How does a small protein hold a surface that is greasy in one place and charged in the next? That is the problem posed by the Holliday junction resolvase from the PVC group, a member of a family that cuts four-way DNA junctions. The site studied here has a strip of leucine, proline and isoleucine, with glycines that leave the backbone exposed. Around it lie lysines, an arginine and several acids. A binder has to cover the greasy strip and also put the right charge beside each charged group. Everything said here about structure and binding is computed, not measured in a laboratory.

Target sequence: MNSREKGKRGELEAAHFLTDQGFPARRGQQFSGSPDSPDLVCEVLPGIHFEVKRTQRTDLYAWLIQAKADAGGKLPVVLHRKNDSRWLVILDAEAFLSLVRESDFPVKPIEGEKNAESRTYQFP
Starting nanobody: EVQLQASGGGLVQAGGSLRLSCAASRSISSFAVMGWYRQAPGKQRELVASILSGGETYYPDSVKGRFAISRDNAENTVYLQMNSLKPEDTAVYYCNTFKGVREEFWGQGTQVTVSS

In the starting pose, the binder's CDR3 covers the greasy strip, CDR2 reaches K68 and the acidic helix end near E94, and CDR1 lies along S98, R101 and E102 of the target. Each trial changes the best design so far, called the parent, and a variant replaces the parent only if it is predicted to bind more tightly.

Trial 1 makes two replacements, F31V in CDR1 and F98S in CDR3. F31 only grazes the target's S98, while F98 lies against P46 and G47. The pair is predicted to bind far more weakly, and the parent stays. The model settles on no reliable placement, so there are no new contacts to read. A likely reason is that serine is too small and polar to replace a phenylalanine on a greasy patch.

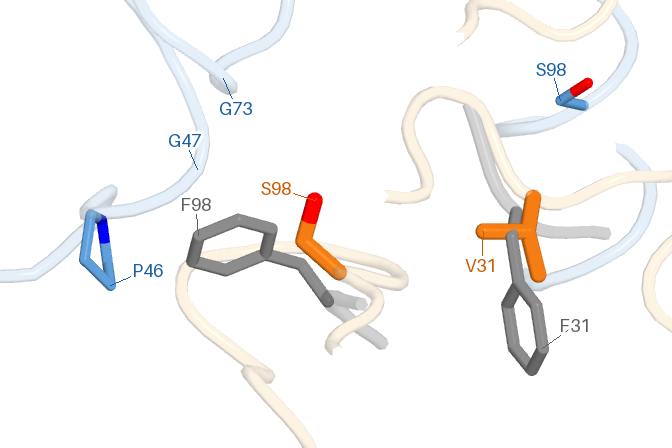
With old side chains in gray, new ones in orange and the target in blue, F31V and F98S are shown near target residues P46, G47, G73 and S98, the variant laid onto the parent's pose. In every panel, a dashed line is a polar contact in that particular model; some don't hold up in repeat predictions, and the text doesn't count them.

Trial 2 combines R26K, S30L and L52F. R26 forms a salt bridge with the target's E102, S30 brushes S98, R101 and E102, and L52 rests on K68 and P76. The variant comes out far behind in the prediction, again without a trustworthy pose. Leucine at 30 puts a greasy side chain among charged groups, which may contribute, but the three effects can't be separated.

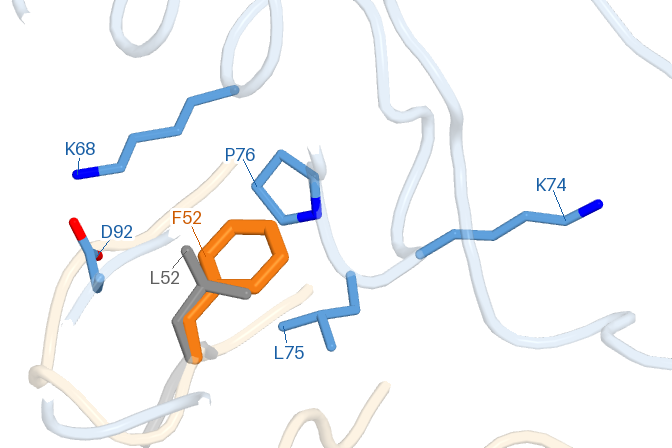
L52F is shown beside target residues K68, K74, L75, P76 and D92.

Trial 3 pairs V33Q in CDR1 with G100Y in CDR3. V33 lies on the target's K74, and G100 passes close to L99 and E102 with little contact. The result is computed to be strongly unfavorable, and the new contacts remain unknown. Tyrosine adds a large ring where glycine had no side chain, so crowding is a plausible cause.

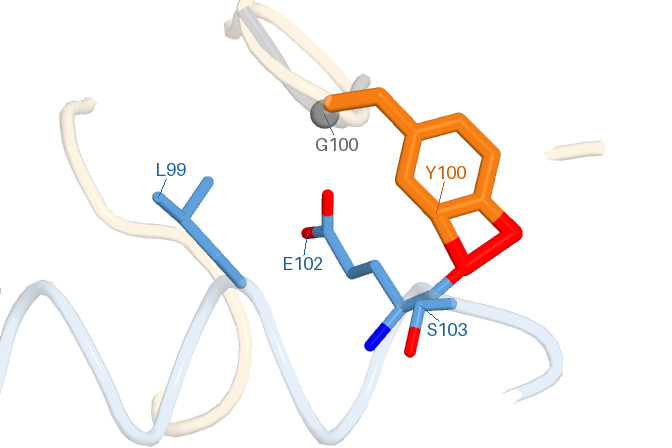
G100Y is shown beside target residues L99, E102 and S103.

Trial 4 brings S53A, F98L and R102D. The side chain of S53 hydrogen-bonds to the backbone of the target's E94 and A95, F98 covers P46 and G47, and R102 lies on L45. This variant too is predicted to bind far more weakly, with no dependable pose. Alanine can't make the hydrogen bonds that serine made, which probably costs something, though the other two changes may matter as much.

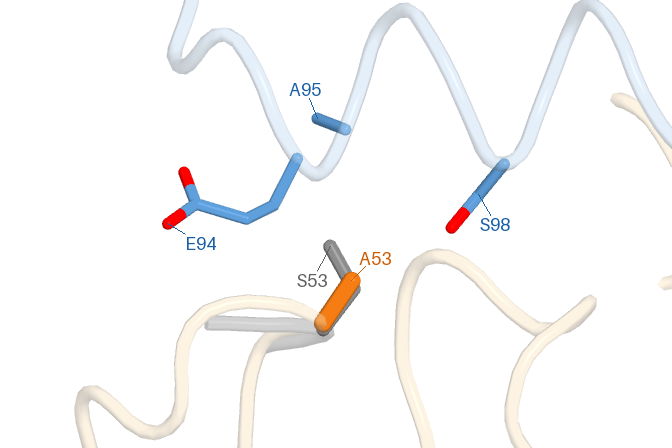
S53A is shown beside target residues E94, A95 and S98.

Trial 5 joins R26K to G54I. R26 holds its salt bridge with the target's E102, and G54 sits at the edge of E94. The pair falls far behind the parent in the prediction, and its placement is uncertain. Lysine keeps the positive charge, so the bulky, greasy isoleucine near an acid is the easier suspect, though not a proven one.

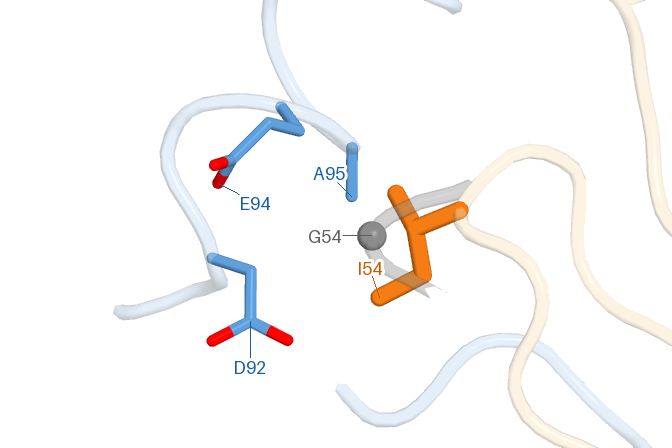
G54I is shown beside target residues D92, E94 and A95.

Trial 6 tests S29H with S53Y. The backbone of S29 hydrogen-bonds to the target's S98 and R101, while the side chain of S53 bonds to the backbone of E94 and A95. The outcome is computed to be highly unfavorable, and the model offers no firm pose. Both new side chains are much larger than serine, so they may not fit where the chains run close together.

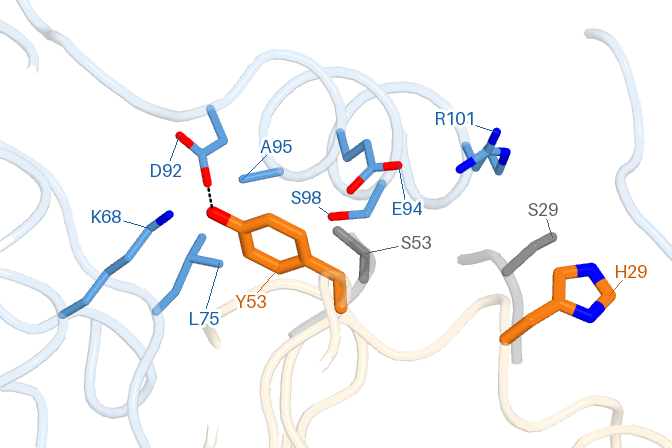
S29H and S53Y are shown beside target residues K68, L75, D92, E94, A95, S98 and R101.

Trial 7 replaces R26 with tyrosine and V101 with isoleucine (R26Y, V101I). R26 pairs with the target's E102. V101 bonds backbone to backbone with G47 and lies against G47 and I48. The variant is predicted to bind more weakly, though the drop is smaller than in the trials above, and the parent stays. Isoleucine is as greasy as valine, so lost greasiness at 101 is an unlikely cause. With no reliable pose, the reason stays open.

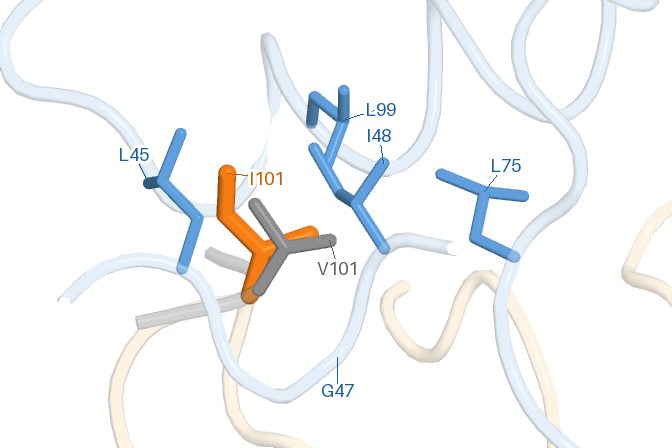
V101I is shown beside target residues L45, G47, I48, L75 and L99.

Trial 8 makes R26N and S29A. At stake are the salt bridge from R26 to the target's E102 and the backbone hydrogen bonds from S29 to S98 and R101. The prediction puts this variant level with the parent, which is kept. N26 has no lasting contact with the target, yet A29 keeps both backbone bonds. That fits, since those bonds don't depend on the side chain, and it suggests that the R26 salt bridge adds little overall.

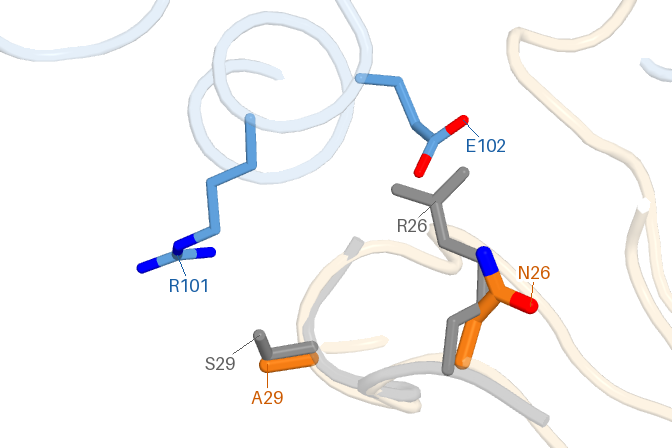
R26N and S29A are shown beside target residues R101 and E102.

Trial 9 combines L52F, Y58K and R102Q. L52 covers the target's K68 and P76, Y58 skims A69, and R102 lies on L45. The variant comes out far behind, with no pose to trust. Lysine at 58 adds a positive charge in the neighborhood of K68, and repulsion may be part of the problem.

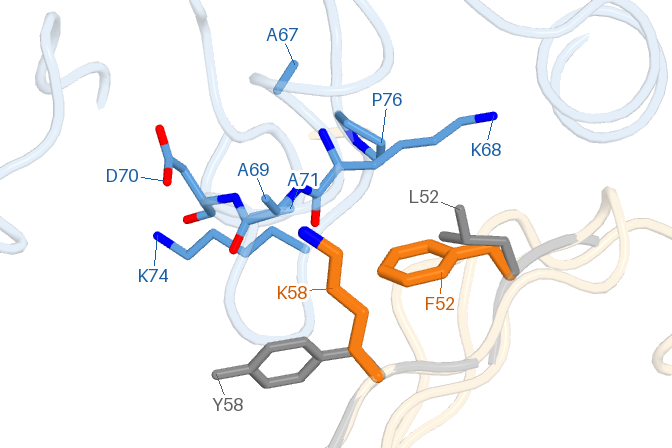
L52F and Y58K are shown beside target residues A67, K68, A69, D70, A71, K74 and P76, the variant laid onto the parent's pose.

Trial 10 brings A32F, Y58I and V101R. A32 sits on the target's L75, Y58 grazes A69, and V101 holds G47 through its backbone while covering I48. Binding is predicted to be far weaker, and the interface is not resolved. Arginine places a charge against a greasy strip that valine suited, a likely cost whatever the other two do.

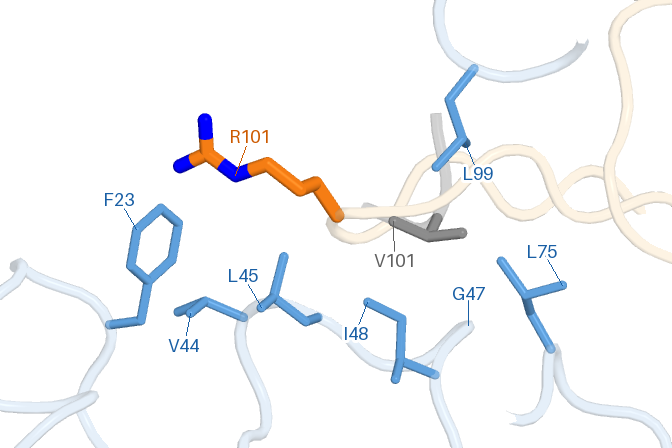
V101R is shown beside target residues F23, V44, L45, G47, I48, L75 and L99, the variant laid onto the parent's pose.

Trial 11 makes F31Y, S50F and G54D. All three old residues touch the target only lightly: F31 at S98, S50 at G73 and G54 at E94. Even so, the set is computed to be very unfavorable, again without a clear pose. Aspartate at 54 would bring a negative charge near the acid E94, and phenylalanine at 50 adds much bulk. Either could hurt.

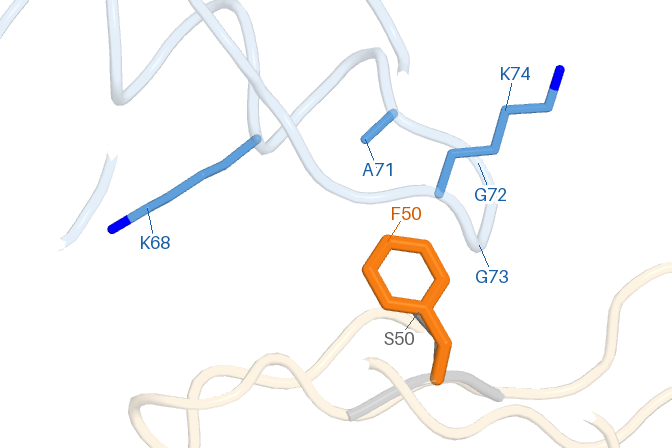
S50F is shown beside target residues K68, A71, G72, G73 and K74, the variant laid onto the parent's pose.

Trial 12 pairs V33A with Y58F. V33 lies on the target's K74, and Y58 barely reaches A69. These are modest trims, a smaller side chain in one place and a lost hydroxyl in the other, yet the variant falls far behind in the prediction. No new contacts can be assigned, and the old ones don't explain so large a loss.

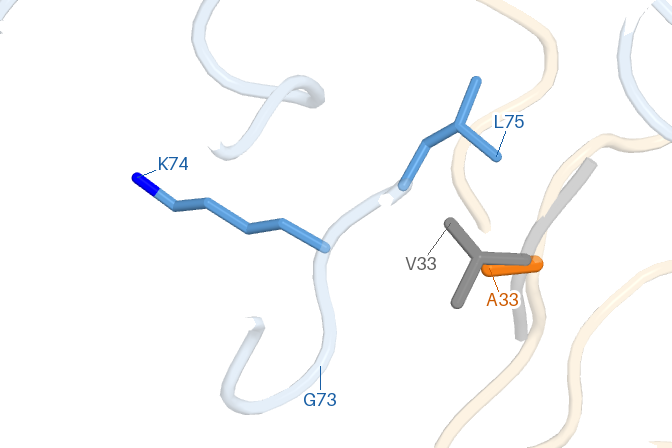
V33A is shown beside target residues G73, K74 and L75, the variant laid onto the parent's pose.

Trial 13 uses three aromatic replacements, S29Y, L52W and S53Y. S29 bonds to the target's S98 and R101 through its backbone, L52 covers K68 and P76, and S53 bonds to the backbone of E94 and A95. The prediction is far weaker binding, with no settled pose. Three large rings probably need more room than this close contact allows.

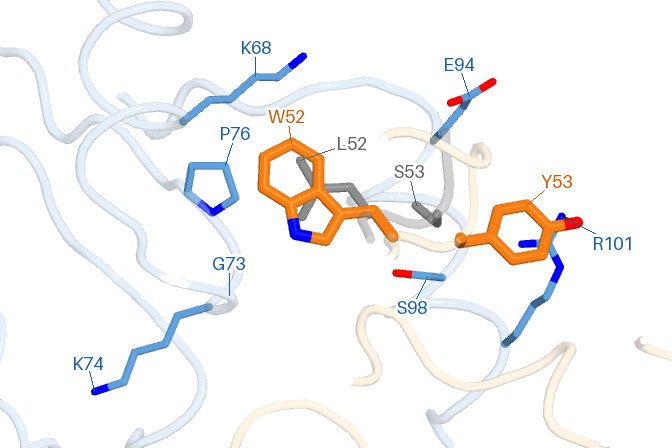
L52W and S53Y are shown beside target residues K68, G73, K74, P76, E94, S98 and R101.

Trial 14 joins S50D to Y58L. S50 lies near the target's G73 and Y58 near A69, both with slight contact. The pair is computed to be strongly unfavorable, and its placement can't be relied on. Aspartate might have been expected to suit the nearby lysines, so the contacts give no good reason for the loss.

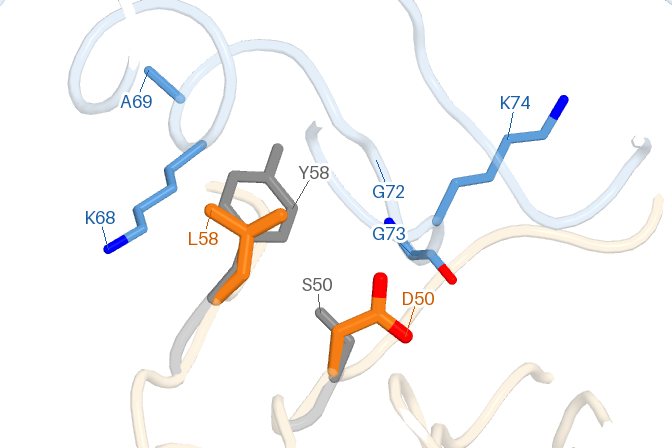
S50D and Y58L are shown beside target residues K68, A69, G72, G73 and K74, the variant laid onto the parent's pose.

Trial 15 makes S29D and E56D. S29 gives backbone hydrogen bonds to the target's S98 and R101. E56 forms a salt bridge with K68, although the like-charged D92 is close by. This variant is predicted to bind more tightly and becomes the new parent. D29 keeps both backbone bonds and now also lies against R101, while D56 keeps the salt bridge with K68. Nearby, the unchanged S30 gains a hydrogen bond to E102. A negative charge beside R101 is a likely help, though the two replacements were not tested apart.

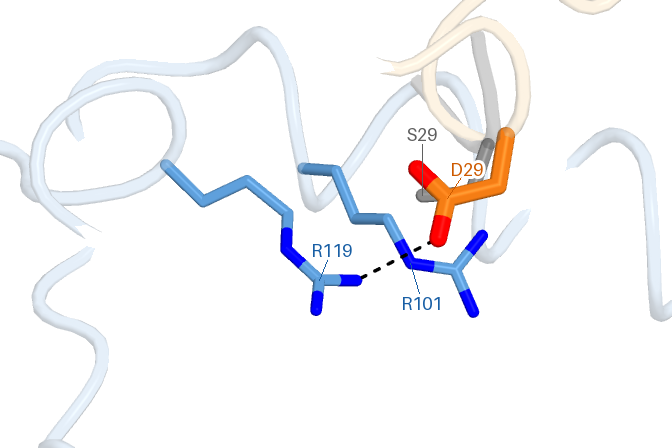
S29D is shown beside target residues R101 and R119.

Trial 16 changes the new parent with R26D, S30K and R102T. R26 pairs with the target's E102, S30 hydrogen-bonds to that same residue, and R102 now only skims F23, V44, L45 and P46. The variant comes out ahead in the prediction and is carried forward. K30 lies against R101 and E102, T102 still touches the greasy strip lightly, and S53 gains a hydrogen bond to S98. Against that, D26 sits near the like-charged E102, and D56 and V101 each lose some packing. Lysine's positive charge near E102 may offset the new acid, but the contacts don't fully account for the gain.

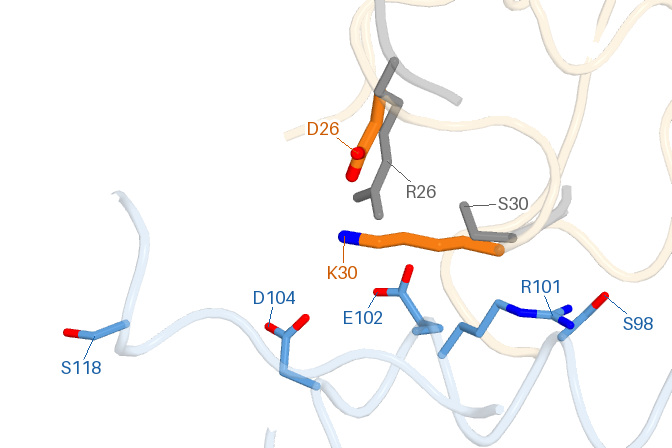
R26D and S30K are shown beside target residues S98, R101, E102, D104 and S118.

Trial 17 brings F31L, G54S and D56S. F31 grazes the target's S98, G54 lies near E94, and D56 holds the salt bridge with K68. The variant is predicted to bind far more weakly, so the parent stays, and no reliable pose emerges. Serine has no charge to pair with K68, a probable part of the loss.

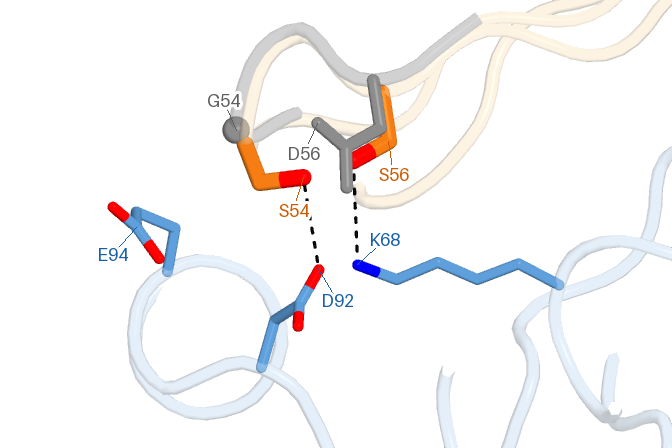
G54S and D56S are shown beside target residues K68, D92 and E94.

Trial 18 pairs D29E with L52R. D29 has backbone bonds to the target's S98 and R101 and a salt bridge with R101, and L52 covers K68 and P76. The result falls far behind the parent, this time with contacts that can be read. E29 keeps the backbone bond to S98 and its packing on R101, but loses the salt bridge. R52 still covers K68 and P76 and adds hydrogen bonds to the backbone of K68 and G72, yet D56 loses its salt bridge with K68. A second positive charge beside that lysine may outweigh the added bonds.

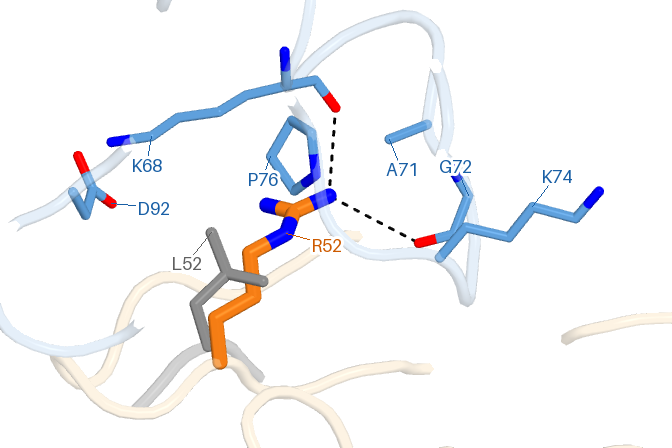
L52R is shown beside target residues K68, A71, G72, K74, P76 and D92.

The best design is therefore the variant from trial 16, which carries R26D, S29D, S30K, E56D and R102T. It is predicted to bind far more tightly than the starting nanobody, and its modelled interface is held with moderate confidence.

Final design: EVQLQASGGGLVQAGGSLRLSCAASDSIDKFAVMGWYRQAPGKQRELVASILSGGDTYYPDSVKGRFAISRDNAENTVYLQMNSLKPEDTAVYYCNTFKGVTEEFWGQGTQVTVSS

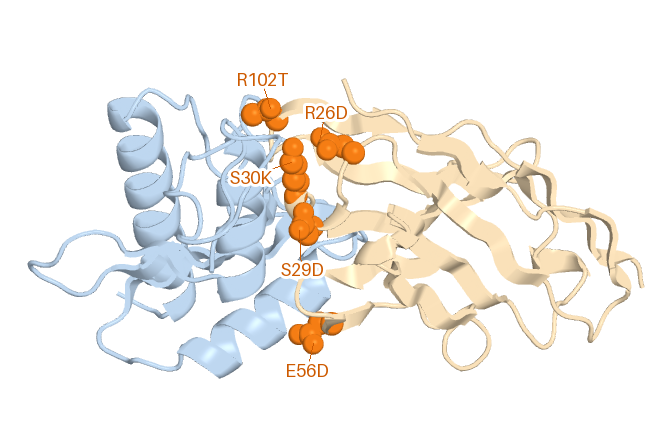
The whole final complex shows the target in pale blue and the binder in pale orange, with the side chains that differ from the start as orange spheres.

What does this target want from a binder? The predictions favor greasy side chains of the original size at three positions: F98 over P46 and G47, V101 over G47 and I48, and L52 over K68 and P76. Every replacement tried there came out behind, polar, charged or greasy, though always with companions. They also favor a small serine at 53, which can bond to the backbone of E94 and A95. Both alanine and tyrosine there sat in variants that lost heavily.

Charge matters around the rim. A short acid at 56 suits K68, and aspartate at 29 suits R101. Lysine at 30, near E102, belongs to a favorable set, whereas leucine there belongs to a poor one. The arginine at 26 seems dispensable, since asparagine left the prediction level and aspartate was part of a gain.

Some positions with little contact still deserve caution. Changes at F31, S50, G54 and Y58 appeared only in variants predicted to be far weaker, but none was tested alone. The predictions favor leaving these alone, keeping large rings out of tight spots, and keeping extra positive charge away from K68.